Engineer: The target is a DUF4476 domain-containing protein from Rotaria, possibly just one domain of it: MNSSMFDYLVRTVKKNNCPIYQMETIQVAIGAAGQVSGSQVAQLLKSVSTDDDKLELAKMAYGYAVDPASYATIVGETFSSSYTKAVLNAYIQRHW

The starting minibinder is: MESVDEKLKEIKEAIKKDLKAAVEVLLEYDGKILDDLIKELKEAFKDPNNREFAFKLMIFIVKLKRYKKELKKSSPDEVAKKAISFYRDVFEND

Computed backbone of the complex, before any changes:
């Protein structure tokens, strides 16, 4: 994602703590940009409170990742649970 | 079927009048039309001149679409006030 668009998205998501708006805003913005890096996803997930929501976004965003080889490692560090990391890895193996 | 350029022109013309006019134009669109507008704004990202405006407009439409579901039980005046607030949050908040 372009850095200007990314910075704006991060500020927008931080201003609104409603999980539903955070999830929709991130998903639409990634889809519109057409590409995102694992580090950008990881930074966006810091605003998301639960591992379940983080995982849902991580799965969706993987289809737009410019760095698929390192994606799971980078994004996985935002999860509170190693179980959620393992679920993301399994998802990526099944969809690669 | 109205093109993305025609929809953007309508929104830009309404903005020249005032913020309330711009919100009223977008409120008249149903959720399916708003989804189609979001998809067409993806094409506007190909032009660097429209990229920032298209991105902000798209984020505003996401918020508007979400709140239209909640606002079906609200008065038209409450709907307009909320939608103006979202427009300002997206376009005027630095």
């Amino acid at each position: 994602m372009n850095s200007s668009m990314f910075d704006y998205l991060v500020r927008t998501v931080k201003k609104n703590n409603c999980p539903i708006y955070q999830m929709e805003t991130i998903q639409v913005a990634i889809g519109a940009a057409g590409q995102v890096s694992g580090s950008q996803v990881a930074q966006l997930l810091k605003s998301v409170s639960t591992d379940d929501d983080k995982l849902e976004l991580a799965k969706m965003a993987y289809g737009y990742a410019v760095d698929p080889a390192s994606y799971a490692t980078i994004v996985g560090e935002t999860f509170s649970s190693s179980y959620t990391k393992a679920v993301l890895n399994a998802y990526i193996q099944r969809h690669w | 079927m109205e093109s993305v350029d025609e929809k953007l022109k309508e929104i830009k013309e309404a903005i020249k009048k005032d913020l309330k006019a711009a919100v009223e134009v977008l409120l008249e669109y149903d959720g399916k039309i708003l989804d189609d507008l979001i998809k067409e704004l993806k094409e506007a990202f190909k032009d660097p001149n429209n990229r920032e405006f298209a991105f902000k407009l798209m984020i505003f439409i996401v918020k508007l679409k979400r709140y239209k579901k909640e606002l079906k039980k609200s008065s038209p005046d409450e709907v307009a006030k909320k939608a103006i607030s979202f427009y300002r949050d997206v376009f005027e908040n630095d």

Every structure and binding outcome here is a computed prediction, and none comes from measurement.

The first mutant combines F45Y and M58A. What do those binder residues touch, and how does it fare?

Analyst: Phe45 rests against the target's Met5 and Ala32, and Met58 against its Val28 and Ala32. The mutant ranks about the same as the starting design, which remains the baseline. Its placement on the target is too uncertain to say what either new side chain does.

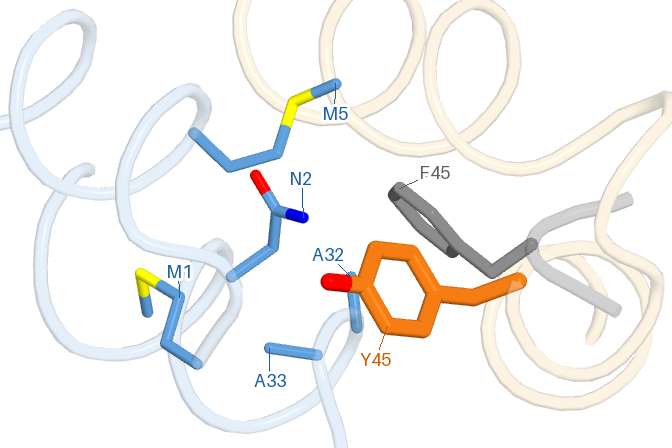
F45Y with target Met1, Asn2, Met5, Ala32 and Ala33, showing the old side chain in gray, the new one in orange and target residues in blue. Dashes in these pictures mark polar contacts in a single prediction; a bond that most other predictions lack is treated as absent in the text.

Engineer: What about K63F, in the binder's fourth helix?

Analyst: Lys63 only grazes the target's Tyr21. This mutant ranks better and becomes the baseline. Phe63 lies against Tyr21, while binder Ile59 and Phe86 pick up target Thr12, and Val62 picks up Thr25. An aromatic ring probably covers the tyrosine better than a flexible, charged lysine does.

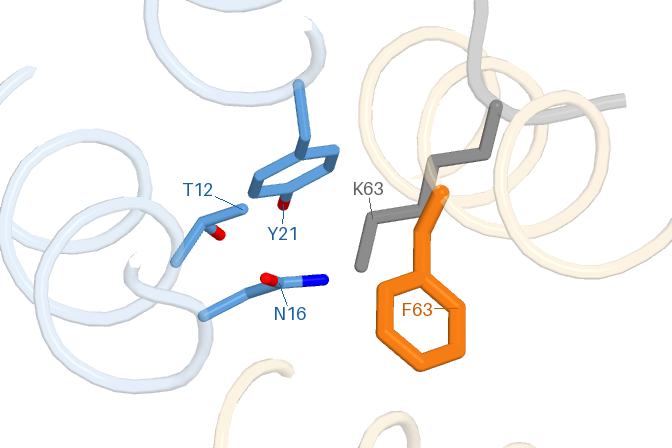
K63F beside target Thr12, Asn16 and Tyr21.

Engineer: Suppose F45Y is paired with F86M.

Analyst: Phe45 now touches the target's Met5, Ala32 and Ala33, and Phe86, in the fifth helix, touches its Thr12 and Lys15. The ranking hardly moves, so neither change is kept. Tyr45 retains the alanines but leaves Met5, which binder Glu52 picks up, and Met86 only brushes Thr12. Binder Phe55 gains target Leu9, while Val90 loses its backbone hydrogen bond to target Arg11. The gains and losses may cancel.

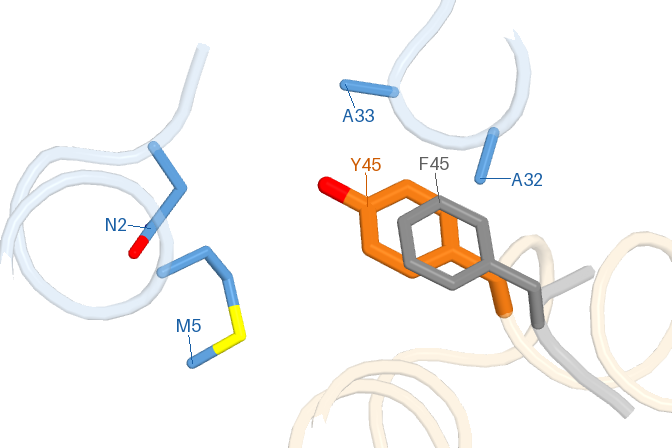
F45Y with target Asn2, Met5, Ala32 and Ala33.

Engineer: How do I59L and V62L do together?

Analyst: Both sit in the fourth helix. Ile59 contacts the target's Leu9, Thr12 and Thr25, and Val62 its Tyr21, Glu24, Thr25 and Val28. The pair ranks far better and is carried forward. Leu59 trades Thr25 for Tyr8, Leu62 keeps all its neighbours except Tyr21, and binder Met58 gains target Ala29. Leucine branches farther from the backbone and favors helices more than isoleucine or valine, so fit and helix stability may both improve. Neither change can be credited separately.

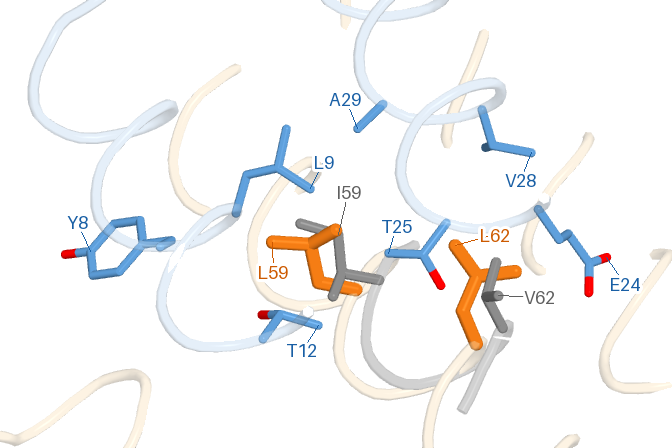
I59L and V62L among target Tyr8, Leu9, Thr12, Glu24, Thr25, Val28 and Ala29.

Engineer: And R66H, farther along that helix?

Analyst: Arg66 lies against the target's Cys18 and Tyr21. With histidine the ranking is essentially unchanged, and the baseline stands. His66 keeps Tyr21, swaps Cys18 for Ile20 and hydrogen bonds to target Glu24. That seems an even exchange for what arginine offers.

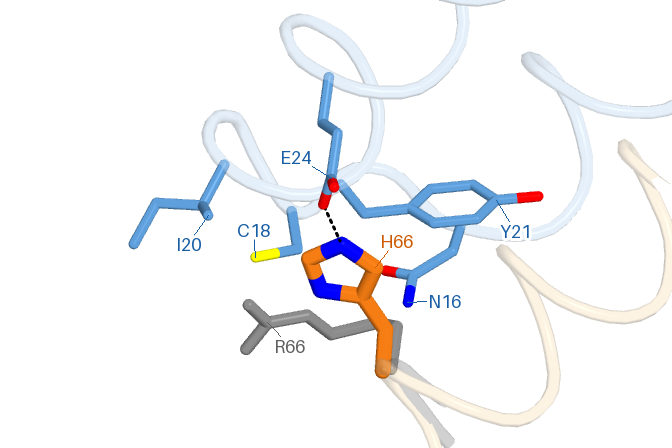
R66H with target Asn16, Cys18, Ile20, Tyr21 and Glu24.

Engineer: What if the change is R66K?

Analyst: It replaces the same arginine on the target's Cys18 and Tyr21, and it ranks worse, so Arg66 stays. Lysine touches the same residues, which leaves the drop unexplained by contacts. Perhaps the flat groups of arginine and histidine suit Tyr21 better. Positive charge alone does not appear sufficient.

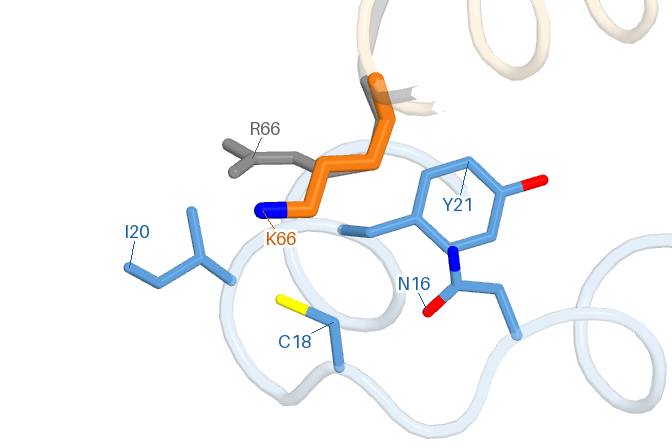
R66K with target Asn16, Cys18, Ile20 and Tyr21.

Engineer: Now take R66H together with D94N.

Analyst: Arg66 again starts on the target's Cys18 and Tyr21, while Asp94, at the binder's C-terminus, has no lasting contact with the target. This combination ranks better, and both changes join the baseline. His66 meets Ile20, Tyr21 and Glu24 as before, and binder Phe45 regains target Met5 and Ala33. Since R66H alone is neutral, D94N seems to tip the balance, at least alongside histidine. Asn94 also stays off the target, so any benefit from removing the charge is presumably indirect.

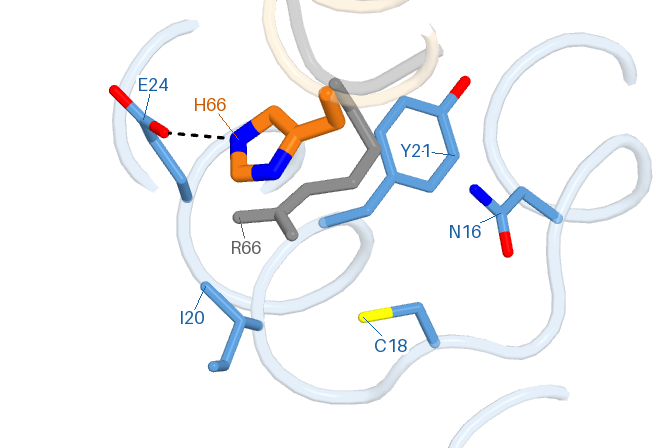
R66H near target Asn16, Cys18, Ile20, Tyr21 and Glu24.

Engineer: What happens with L59A and F91E?

Analyst: Leu59 sits against the target's Tyr8, Leu9 and Thr12, and Phe91, in the fifth helix, also touches Tyr8. The result ranks far worse and is dropped. Neither replacement holds a contact, the binder shifts, and its Glu52 loses a hydrogen bond to Tyr8. Shrinking one hydrophobic side chain and charging another likely dismantles the packing around that tyrosine, though their shares cannot be separated.

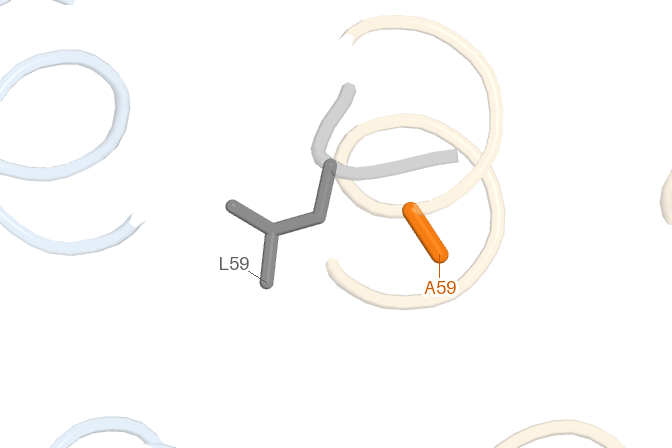
L59A with the old binder overlaid on the new pose, and no target residue near enough to draw.

Engineer: How about S85E alone?

Analyst: Ser85 is in the fifth helix and makes no consistent target contact. The mutant ranks level with the baseline, so it is not adopted. Glu85 does not engage the target either, which probably explains the tolerance despite small contact shifts elsewhere.

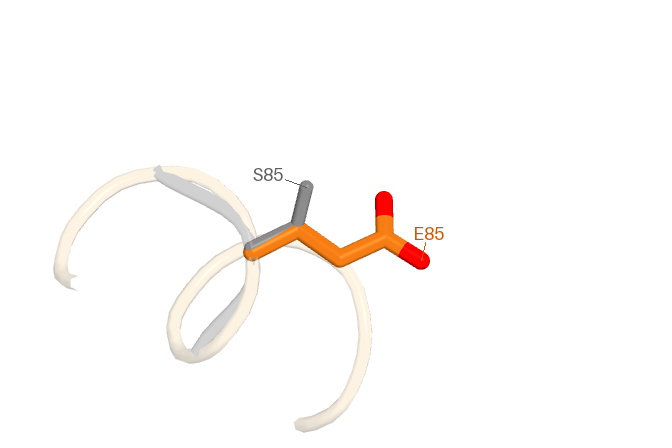
S85E, with no target residue near enough to draw.

Engineer: What do R51Y, L62N and K65L do as a set?

Analyst: Arg51 skims the target's Met5, Leu62 rests on its Glu24, Thr25 and Val28, and Lys65 forms a salt bridge with Glu24. This mutant ranks far worse, leaving the baseline in place. No reliable binding arrangement emerges. Putting a polar residue against Val28 and removing the charged partner of Glu24 are both plausible causes, but none of the changes is isolated.

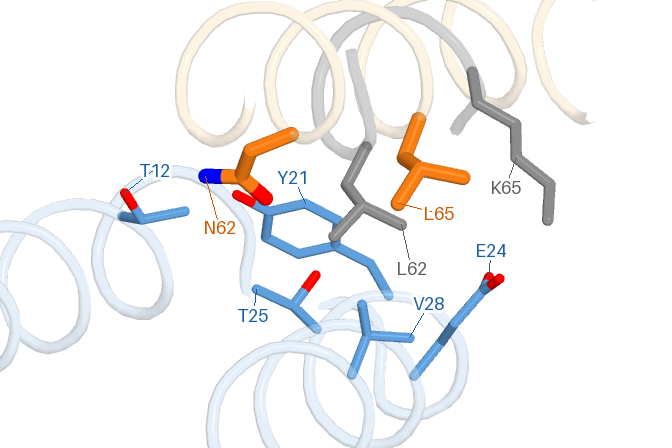
L62N and K65L overlaid on the earlier design's pose, with target Thr12, Tyr21, Glu24, Thr25 and Val28.

Engineer: And L59Q by itself?

Analyst: That replaces the leucine touching the target's Tyr8, Leu9 and Thr12. Glutamine ranks far worse, and the leucine stays. The prediction no longer places the binder with confidence. Glutamine is roughly leucine's size, so the likely problem is burying a polar amide in a largely nonpolar patch.

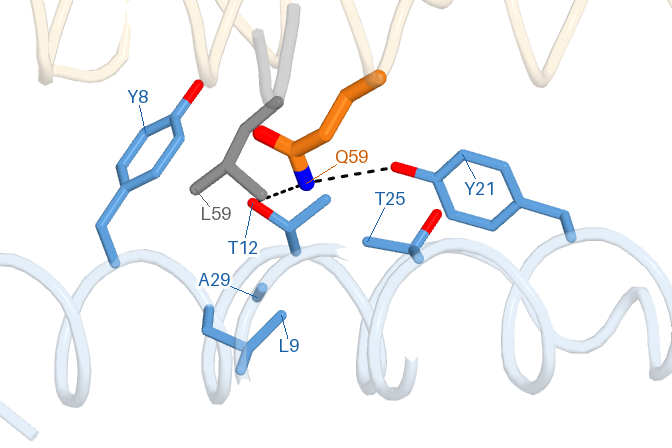
L59Q among target Tyr8, Leu9, Thr12, Tyr21, Thr25 and Ala29.

Engineer: Consider F55L with L62E.

Analyst: Phe55, in the fourth helix, contacts the target's Met5 and Ala29, and Leu62 its Glu24, Thr25 and Val28. Together the changes rank far worse and are discarded. Again the docking is uncertain. Glu62 would bring a negative charge next to Glu24 and the nonpolar Val28, while Leu55 would offer less surface than a ring. Either could contribute.

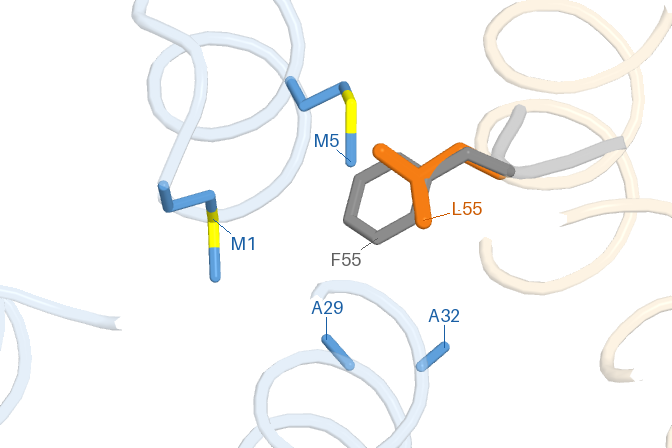
F55L overlaid on the earlier design's pose, with target Met1, Met5, Ala29 and Ala32.

Engineer: What comes of D5E, F45Y and S85E?

Analyst: The binder's Asp5, in the first helix, and Ser85 have no stable target contacts. Phe45, in the third helix, touches the target's Met5, Ala32 and Ala33. The mutant ranks better and takes over as the baseline. Tyr45 keeps the alanines, binder Glu52 takes up Met5, and Phe55 gains target Leu9, though Met58 loses Val28. Both new glutamates stay clear of the target and might stabilize their helices. However, S85E alone and the earlier F45Y mutants are neutral, so the source of the gain is unclear.

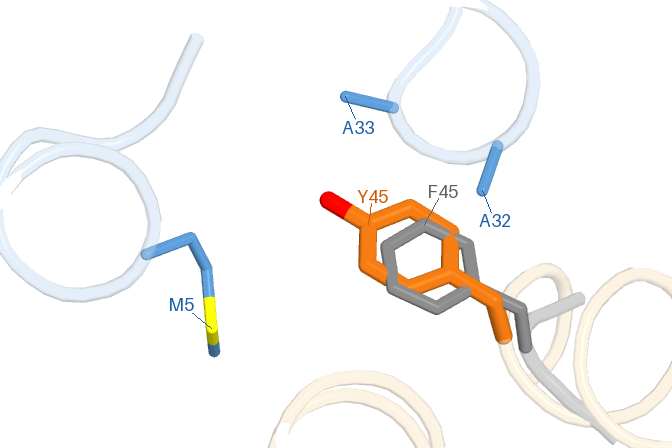
F45Y with target Met5, Ala32 and Ala33.

Engineer: From there, what about Y45L, K56R and L62F?

Analyst: Tyr45 covers the target's Ala32 and Ala33, Lys56 leans on its Tyr8, and Leu62 meets its Glu24, Thr25 and Val28. The ranking is far worse, and none of the changes is kept. Leu45 loses Ala33, while Arg56 and Phe62 retain their predecessors' partners. Binder Glu52 and Phe55 lose target Met5 and Leu9, respectively, although other contacts form. A ring may be too bulky at 62, but the contacts do not clearly account for so large a drop.

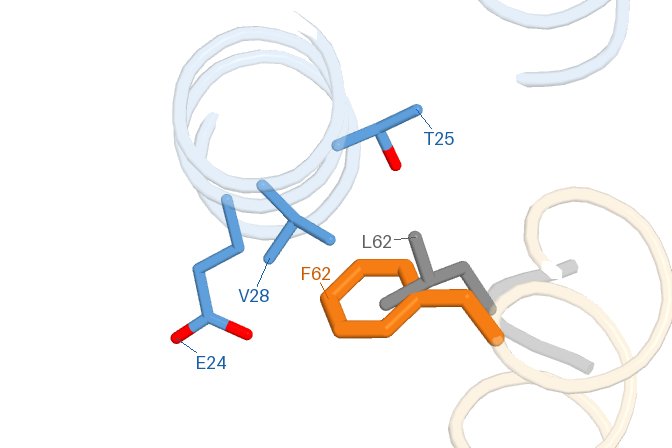
L62F against target Glu24, Thr25 and Val28.

Engineer: How does F91W fare?

Analyst: Phe91 touches the target's Tyr8. Tryptophan ranks far worse, so phenylalanine remains. Trp91 has no persistent target contact, and neighbouring binder Val90 loses target Arg11. The larger ring probably cannot occupy the same space, so being aromatic is not enough here.

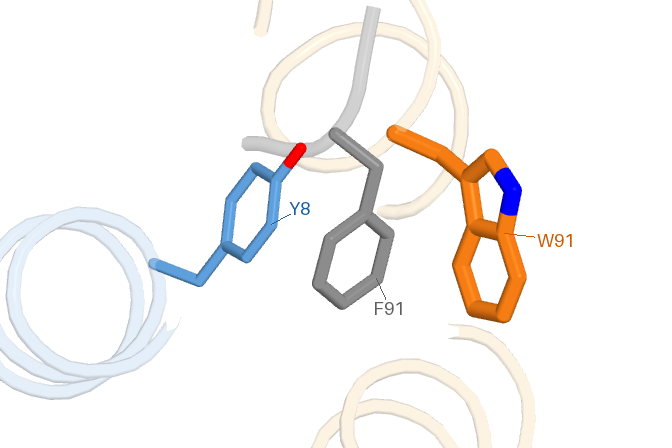
F91W and target Tyr8.

Engineer: And K56L with K65N?

Analyst: Lys56 lies along the target's Tyr8, and Lys65 pairs with its Glu24. This mutant ranks far worse, and the baseline holds. Leu56 still touches Tyr8, but Asn65 makes no steady contact. Binder His66 also slips from Ile20 to Cys18 and loses its hydrogen bond to Glu24. Leaving that glutamate without those partners is a likely cost, although K56L may share the blame.

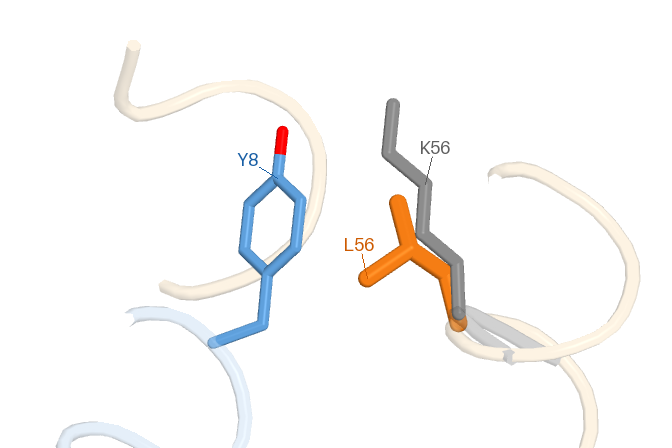
K56L beside target Tyr8.

Engineer: Which design is best overall?

Analyst: The one carrying D5E, F45Y, I59L, V62L, K63F, R66H, S85E and D94N. It ranks far better than the start and has a confidently predicted interface: MESVEEKLKEIKEAIKKDLKAAVEVLLEYDGKILDDLIKELKEAYKDPNNREFAFKLMLFILFLKHYKKELKKSSPDEVAKKAIEFYRDVFENN

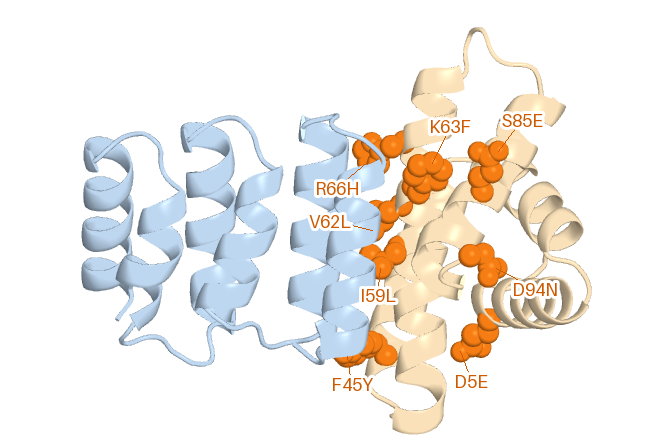
The whole final complex, with the target in pale blue, the binder in pale orange and side chains that differ from the start as orange spheres.

Engineer: So what does this target want from a binder?

Analyst: The predictions favor a hydrophobic face on the binder's fourth helix. Leu59 covers the target's Tyr8, Leu9 and Thr12, Leu62 covers Thr25 and Val28, and Phe63 supplies a ring for Tyr21. Binder Phe55 and Phe91 pack around target Tyr8, and an aromatic residue at 45 sits over Ala32 and Ala33.

At the edge, they favor polar partners for target Glu24, namely a salt bridge from binder Lys65 and a hydrogen bond from His66, although arginine does about as well at 66. Binder Asp89 also pairs with target Lys15, but no mutant tests it.

The clearest things to avoid are polar glutamine at 59, tryptophan at 91 and lysine at 66. The predictions also disfavor polar, charged or bulky residues at 62 and the loss of Lys65, though that evidence comes only from combined changes.